Side-chain requirements of a minibinder for 7,8-dihydroneopterin aldolase

The surface of 7,8-dihydroneopterin aldolase covered by this 74-residue minibinder comprises β-strands, a neighbouring helix and the loops around them, and mixes hydrophobic side chains with charged and polar groups. All structures and effects on binding described here are computed rather than measured.

Target sequence: MDKILISGLKVFAYHGVNPEEKRDGQNFILDISAGVDLSRACRSDRLEDTVSYAKIIKTALRAMTESSCDLLERAAQRVADRIFEEYPPVMELSVLLKKPEAPIRADFGYVAVSIHRKRGEPVA

Starting binder sequence: GLPKLPTDKESIKEAIKKASPEELEKLKKAIYDALLEGFKKWYKKDSKKSDKEVEKAAAEQTDAQFIVLADYYQ

Structure prediction before any mutation:
Amino acid sequence: MDKILISGLKVFAYHGVNPEEKRDGQNFILDISAGVDLSRACRSDRLEDTVSYAKIIKTALRAMTESSCDLLERAAQRVADRIFEEYPPVMELSVLLKKPEAPIRADFGYVAVSIHRKRGEPVA
Amino acid sequence: GLPKLPTDKESIKEAIKKASPEELEKLKKAIYDALLEGFKKWYKKDSKKSDKEVEKAAAEQTDAQFIVLADYYQ
């Protein structure tokens, strides 16, 4: 399936279980892969025949900031939920949510959750 | 003064209902400044960026995210 890719989207937000995370916030990084049939837009060159990646970015930023979550899993799922809700042509989503500033006493680049969802797939 | 900085959509919406026009402008500035400081912290990690380059990059990201939040002030 064709994909629209958003890589390295930086978001400042207040997700986390630690009081300092909830108080001070931190930077997160989103990678989003949206499965959309792009064949019509490829032929027509019309915006109405595709899904705007600028609008997907706006939706993702809203999902990340509408409320604080304790878990990255919940935040990533909310991003997926809002994209499916707002863009009916999106049939699949992969969301990688990175937490490079996690307050863990270890030497690492980031911790992250990666989810993959199909439209209409029940959440168990 | 304003109460503690609201950080979510519902907290922001509630604060707006109670805010005078002057208090609303102070709230917008406080939220903007919090975003700006967060993005500055991120860009300061790049040792190749000058202070001016950090400020510019952080301001651009802040503006982009702040536009998304603007809907909450309507």

Initially, the binder's second helix lies over the strands. Its Leu35 rests on target Phe12, Phe39 on target Lys10, Val11 and Phe12, and Trp42 on a patch around target Asn27, while Lys45 forms a salt bridge with target Glu101. From the third helix, Gln65 hydrogen-bonds to the backbone of target Phe12, and Val68 and Asp71 meet the target's helix. A binder loop reaches target Tyr14, Glu66 and Ser67. Each design is built from and compared with the reference, the best design so far, beginning with this sequence. Mutations always refer to the binder.

When L35D/L69A is modelled, the complex is strongly destabilized, and the binder cannot be placed reliably. In the reference, binder Leu35 lies against target Phe12, and Leu69 grazes target Thr65. A carboxylate beside an aromatic ring and a loss of hydrophobic bulk are both plausible costs, but their shares cannot be separated.

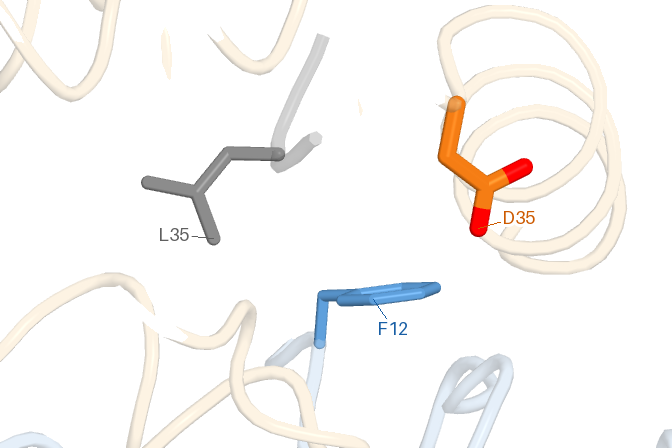
L35D beside target Phe12, overlaid on the reference pose, with the old side chain gray, the new one orange and target residues blue. Each close-up shows one of several predicted models, with close polar atoms joined by dashes; some don't hold up in repeat predictions, and the text doesn't count them.

For binding to the target, F39A is predicted to be neutral, and the reference is unchanged. Alanine gives up the ring's packing on target Lys10, Val11 and Phe12, and only brushes Phe12 and Asn27. New contacts may compensate: binder Gln61 now rests on target Lys10 and hydrogen-bonds to Asn27, and the backbone of binder Lys9 pairs with that of target Thr65.

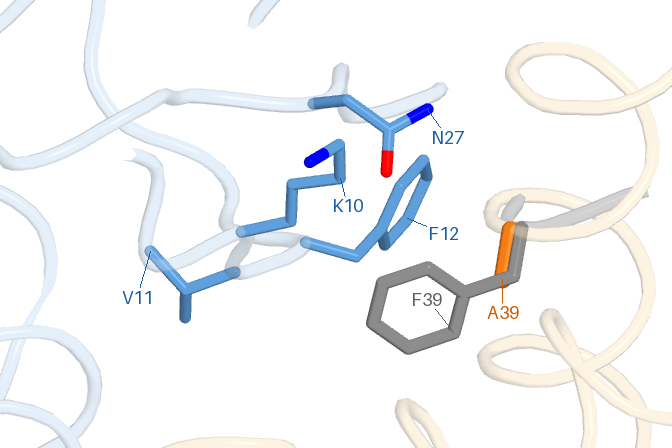
F39A with target Lys10, Val11, Phe12 and Asn27.

In this binder, F39A/V68A boosts predicted binding, and the design becomes the reference. Binder Ala68 keeps the valine's contacts with target Leu61 and Arg62 and adds Lys58. The pose shifts, so that binder Leu2 replaces Thr7 against target Tyr14, Ile12 reaches target Glu66, and Leu35 moves from target Phe12 to Thr65. Since F39A alone is neutral, V68A appears to make the difference, at least alongside Ala39, perhaps because a smaller side chain lets the helices settle together.

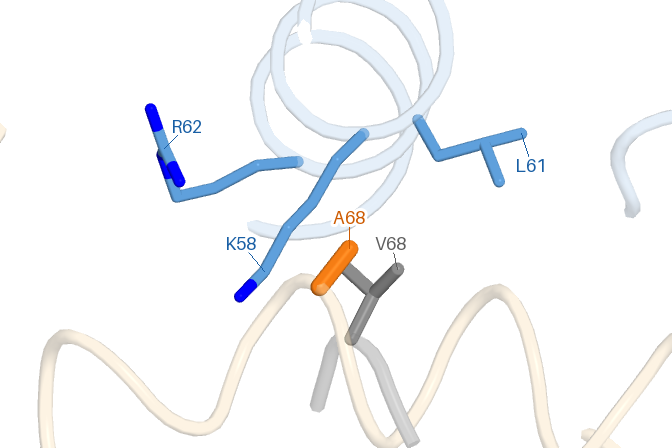
V68A with target Lys58, Leu61 and Arg62.

With G38Q/Q61Y, the binder is expected to bind much less avidly, and no dependable pose emerges. Both original residues hydrogen-bond to target Asn27, Gly38 through its backbone, and Gln61 also lies against target Lys10. Added bulk at either position could crowd this polar arrangement.

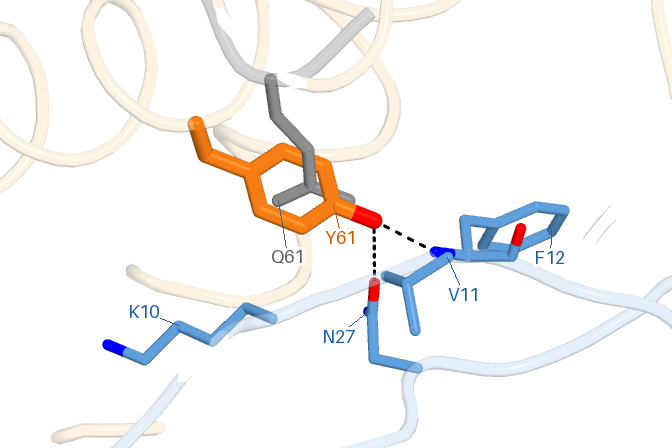
Q61Y with target Lys10, Val11, Phe12 and Asn27.

Modelling Q65F gives a greatly destabilized complex of uncertain geometry. In the reference, binder Gln65 contacts target Val11 and hydrogen-bonds to the Phe12 backbone and to Thr65, thereby linking the target's strand and helix. Phenylalanine can form neither bond and needs more room, which suggests that the amide is what suits this site.

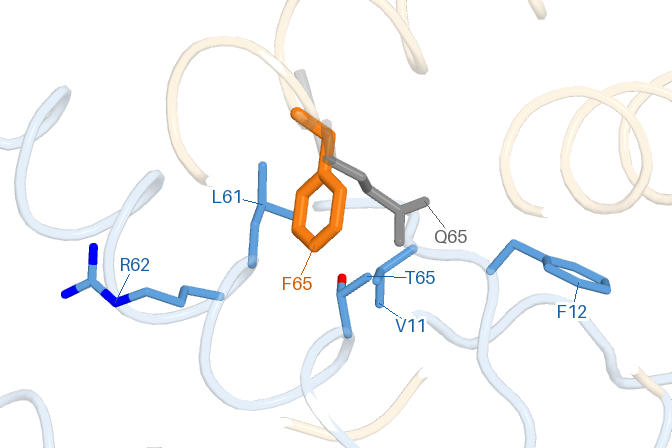
Q65F overlaid on the reference pose, with target Val11, Phe12, Leu61, Arg62 and Thr65.

For target binding, L69Y is computed to be detrimental. Binder Leu69 sits against target Thr65 and Glu66, whereas tyrosine retains only Thr65. The binder shifts, regaining its initial loop contacts through Thr7, Asp8 and Lys9 but losing those recently made by Leu2, Ile12 and Leu35. The larger ring may prevent the seating that the reference adopts.

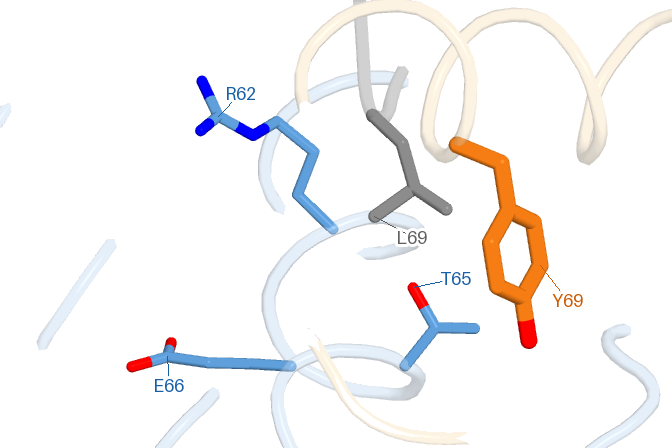
L69Y with target Arg62, Thr65 and Glu66.

In this binder, T7K does not appreciably alter predicted binding and is not retained. The threonine, in a loop, only skims target Ser67 and Arg78, and lysine does likewise while also brushing target Ser68. The position seems too peripheral for the added length and charge to matter.

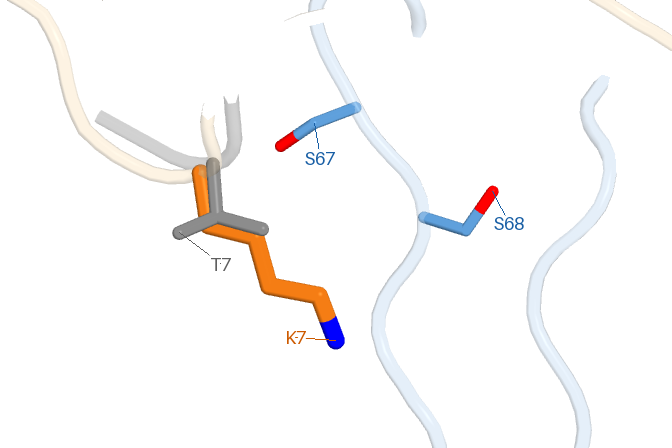
T7K with target Ser67 and Ser68.

With G1W/L69Y, the prediction is that the binder may well bind far less avidly. No reliable pose is found. In the reference, binder Gly1 has only glancing contact with target Tyr14 and Arg23, while Leu69 lies on target Thr65 and Glu66. L69Y is already unfavourable alone, and the larger loss here suggests that the terminal tryptophan adds to the cost.

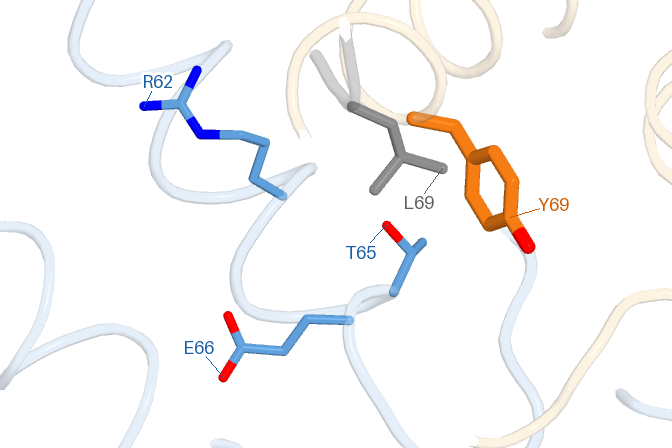
L69Y, from G1W/L69Y, with target Arg62, Thr65 and Glu66.

When W42Y is modelled, the complex is stabilized, and this design becomes the reference. Binder Trp42 contacts target Lys10, Asn27, Pro100 and Glu101; tyrosine keeps Lys10 and Asn27 and exchanges the others for Ile29. Elsewhere, binder Leu5 takes over from Leu2 on target Tyr14, and Leu35 leaves target Thr65. The smaller aromatic ring may fit the strand surface more closely while still offering a flat face for packing.

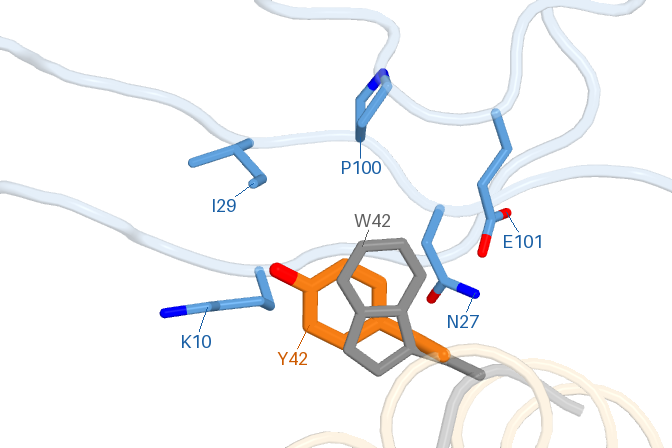
W42Y with target Lys10, Asn27, Ile29, Pro100 and Glu101.

For binding to the target, L35F is neutral in the prediction and is not carried forward. Binder Leu35, now back against target Phe12, gives way to a ring that rests on target Thr65. Binder Gln65 trades its hydrogen bond to that threonine for simple packing, and Tyr72 loses its packing against target Glu66. A larger hydrophobic residue thus seems to be accommodated without net gain.

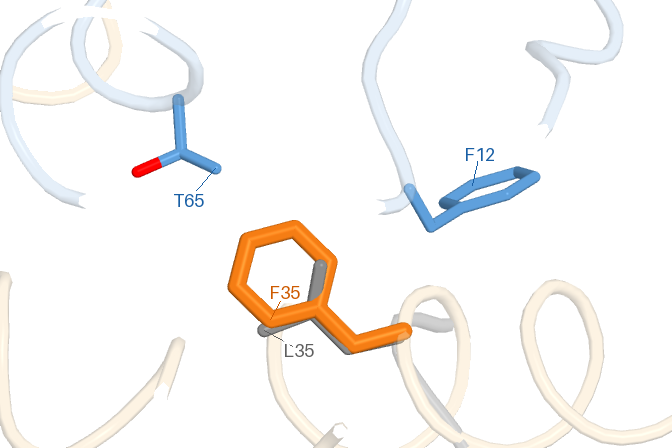
L35F with target Phe12 and Thr65.

In this binder, G38V sharply reduces predicted binding and leaves no trustworthy pose. The backbone of Gly38, in the second helix, hydrogen-bonds to target Asn27, an approach that probably depends on the absence of a side chain. A β-branched valine would be likely to hold the helix away from the strand.

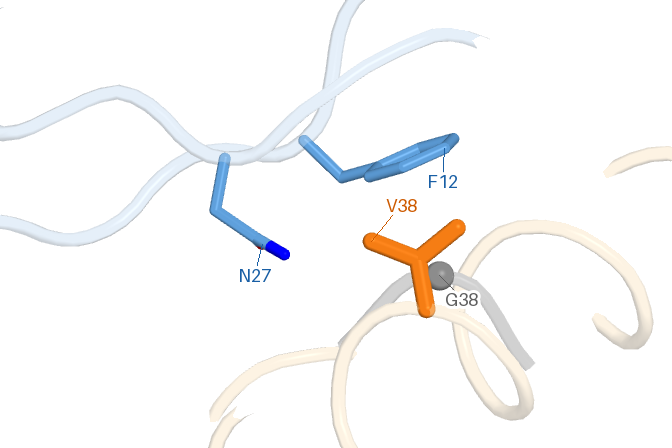
G38V overlaid on the reference pose, with target Phe12 and Asn27.

With Q65F/Y72D, the binder is predicted to hold the target far less avidly, and its placement is unresolved. Besides the Gln65 amide, the design removes binder Tyr72, which lies against target Arg62 and Glu66 and hydrogen-bonds to the latter. Aspartate might be repelled by that glutamate, but Q65F alone causes a large loss, so the effect of Y72D is unknown.

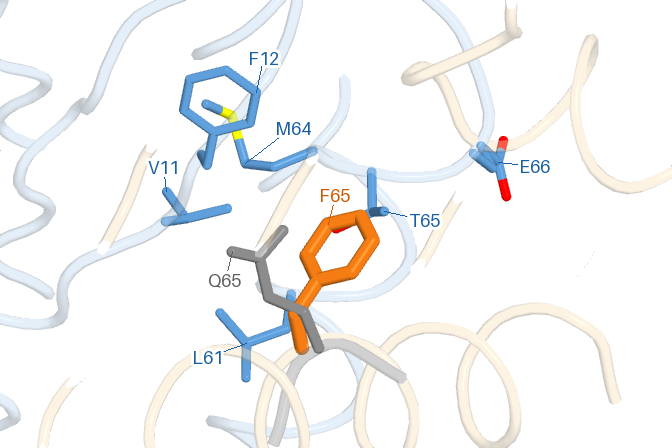
Q65F overlaid on the reference pose, with target Val11, Phe12, Leu61, Met64, Thr65 and Glu66.

When Y42R/Y43W is modelled, the complex is severely destabilized and has no well-defined pose. Binder Tyr42 covers target Lys10, Asn27 and Ile29, whereas Tyr43 scarcely reaches that lysine. Arginine would replace an aromatic face with a positive charge near the lysine, and tryptophan would add bulk beside it; either could be responsible.

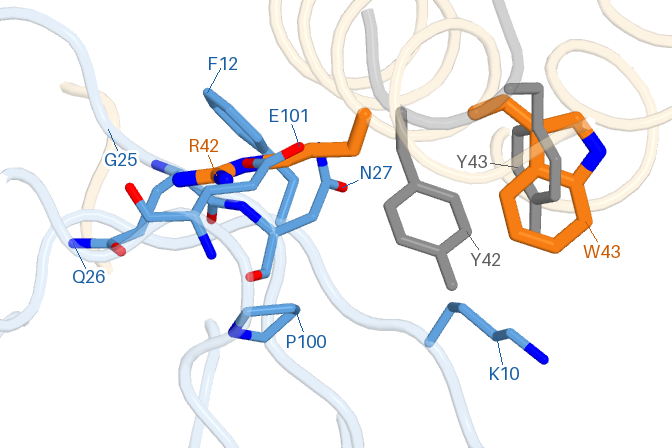
Y42R/Y43W overlaid on the reference pose, with target residues including Lys10, Phe12, Asn27 and Glu101.

For binding to the target, I12M is predicted to be highly detrimental. Binder Ile12, in the first helix, rests on target Glu66, and their backbones share a hydrogen bond. Methionine makes no persistent contact with the target, and binder Leu5 also loses target Tyr14. The branched isoleucine may position the binder's N-terminal region in a way that the more flexible methionine cannot.

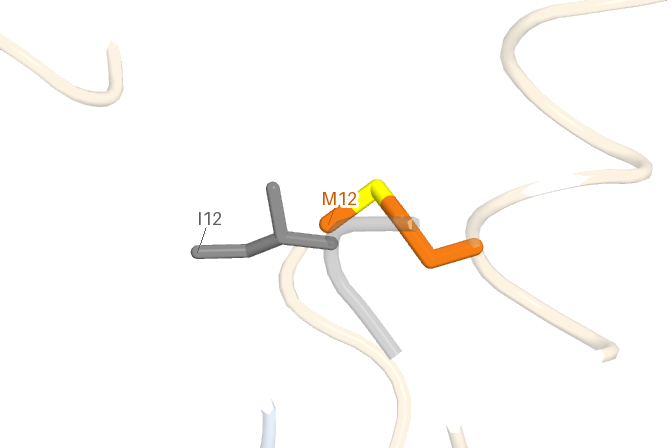
I12M, with the reference binder overlaid on the new pose and no target residue near enough to be drawn.

In this binder, Y43L/A64S greatly reduces computed binding, with no credible pose. Binder Tyr43 and Ala64 make only marginal contact with target Lys10 and Leu61, respectively, so the contacts do not explain the loss. An effect on the binder's own helical packing is possible.

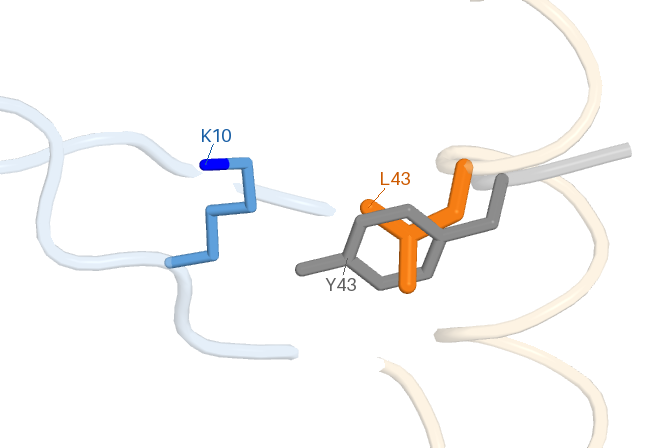
Y43L with target Lys10.

With E10K, the binder is expected to bind more avidly, and the design becomes the reference. Binder Glu10, in a loop, has no lasting contact with the target, whereas the lysine's backbone hydrogen-bonds to that of target Ser68. Because this bond involves only main-chain atoms, the side chain presumably acts indirectly, through loop conformation or the removal of negative charge.

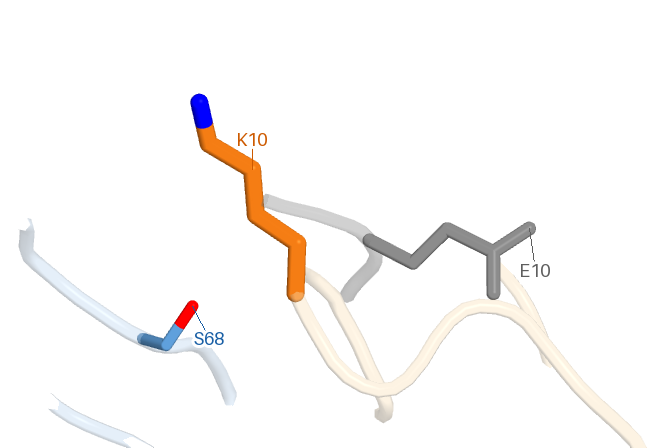
E10K with target Ser68.

When K10F is modelled, the complex is essentially unaffected, and the reference keeps its lysine. Binder Phe10 preserves the main-chain pairing with target Ser68 and adds further backbone hydrogen bonding to that residue. The similar performance of such different side chains argues that a positive charge is not required here.

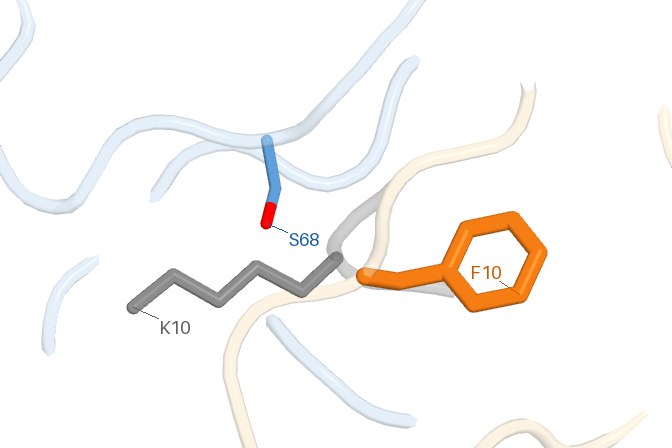
K10F with target Ser68.

For target binding, K10L/Q61Y is computed to be strongly detrimental, and the pose becomes uncertain. In the reference, binder Lys10 pairs with the backbone of target Ser68, while binder Gln61 contacts target Lys10 and hydrogen-bonds to Asn27. Q61Y is the likelier cause, since binder position 10 tolerates phenylalanine and G38Q/Q61Y fares similarly, but it is never tested alone.

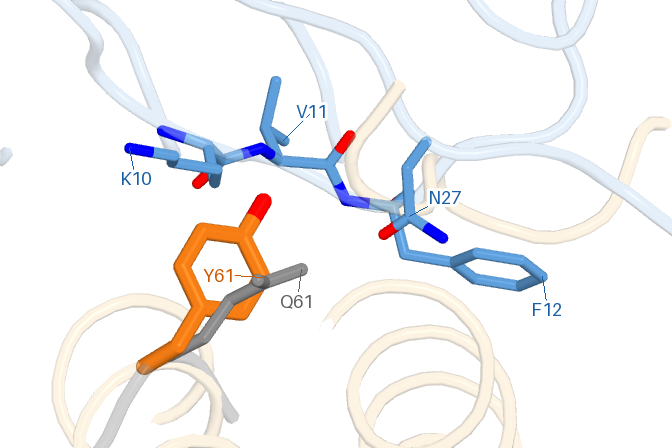
Q61Y overlaid on the reference pose, with target Lys10, Val11, Phe12 and Asn27.

The best design overall carries E10K/F39A/W42Y/V68A. It is predicted to bind far better than the starting binder, and its interface is modelled with confidence.

Final sequence: GLPKLPTDKKSIKEAIKKASPEELEKLKKAIYDALLEGAKKYYKKDSKKSDKEVEKAAAEQTDAQFIALADYYQ

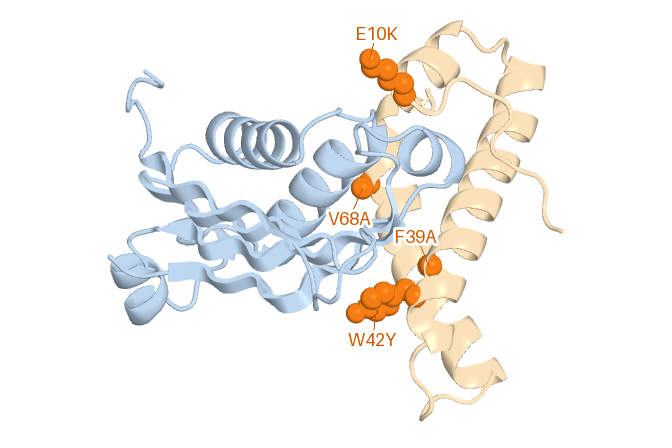
The whole final complex, with the target pale blue, the binder pale orange and side chains that differ from the start as orange spheres.

Against this target, the predictions favour a close-fitting binder with a polar centre. Its clearest requirements are glutamine at position 65, bridging the target's Phe12 backbone and Thr65, and glycine at 38, approaching target Asn27. Glutamine at 61, which bonds to the same asparagine, probably belongs with them. Around this centre, moderate size is preferred: tyrosine rather than tryptophan at binder position 42, over target Lys10, Asn27 and Ile29; alanine at 68, against the target's helix and in company with Ala39; and leucine rather than tyrosine at 69. Binder position 35 accepts either leucine or phenylalanine.

At the margins, the predictions favour isoleucine at binder position 12 and lysine or phenylalanine over glutamate at 10, where the binder's backbone pairs with target Glu66 and Ser68, respectively. The best design also has salt bridges from binder Lys45 and Asp71 to target Glu101 and Arg62, and binder Tyr72 against target Arg62 and Glu66, although their individual contributions are untested. The changes to avoid are added bulk where the binder's helices lie close to the target, aromatic rings in place of hydrogen-bonding glutamines and, less certainly, charged residues at the packing positions 35 and 42.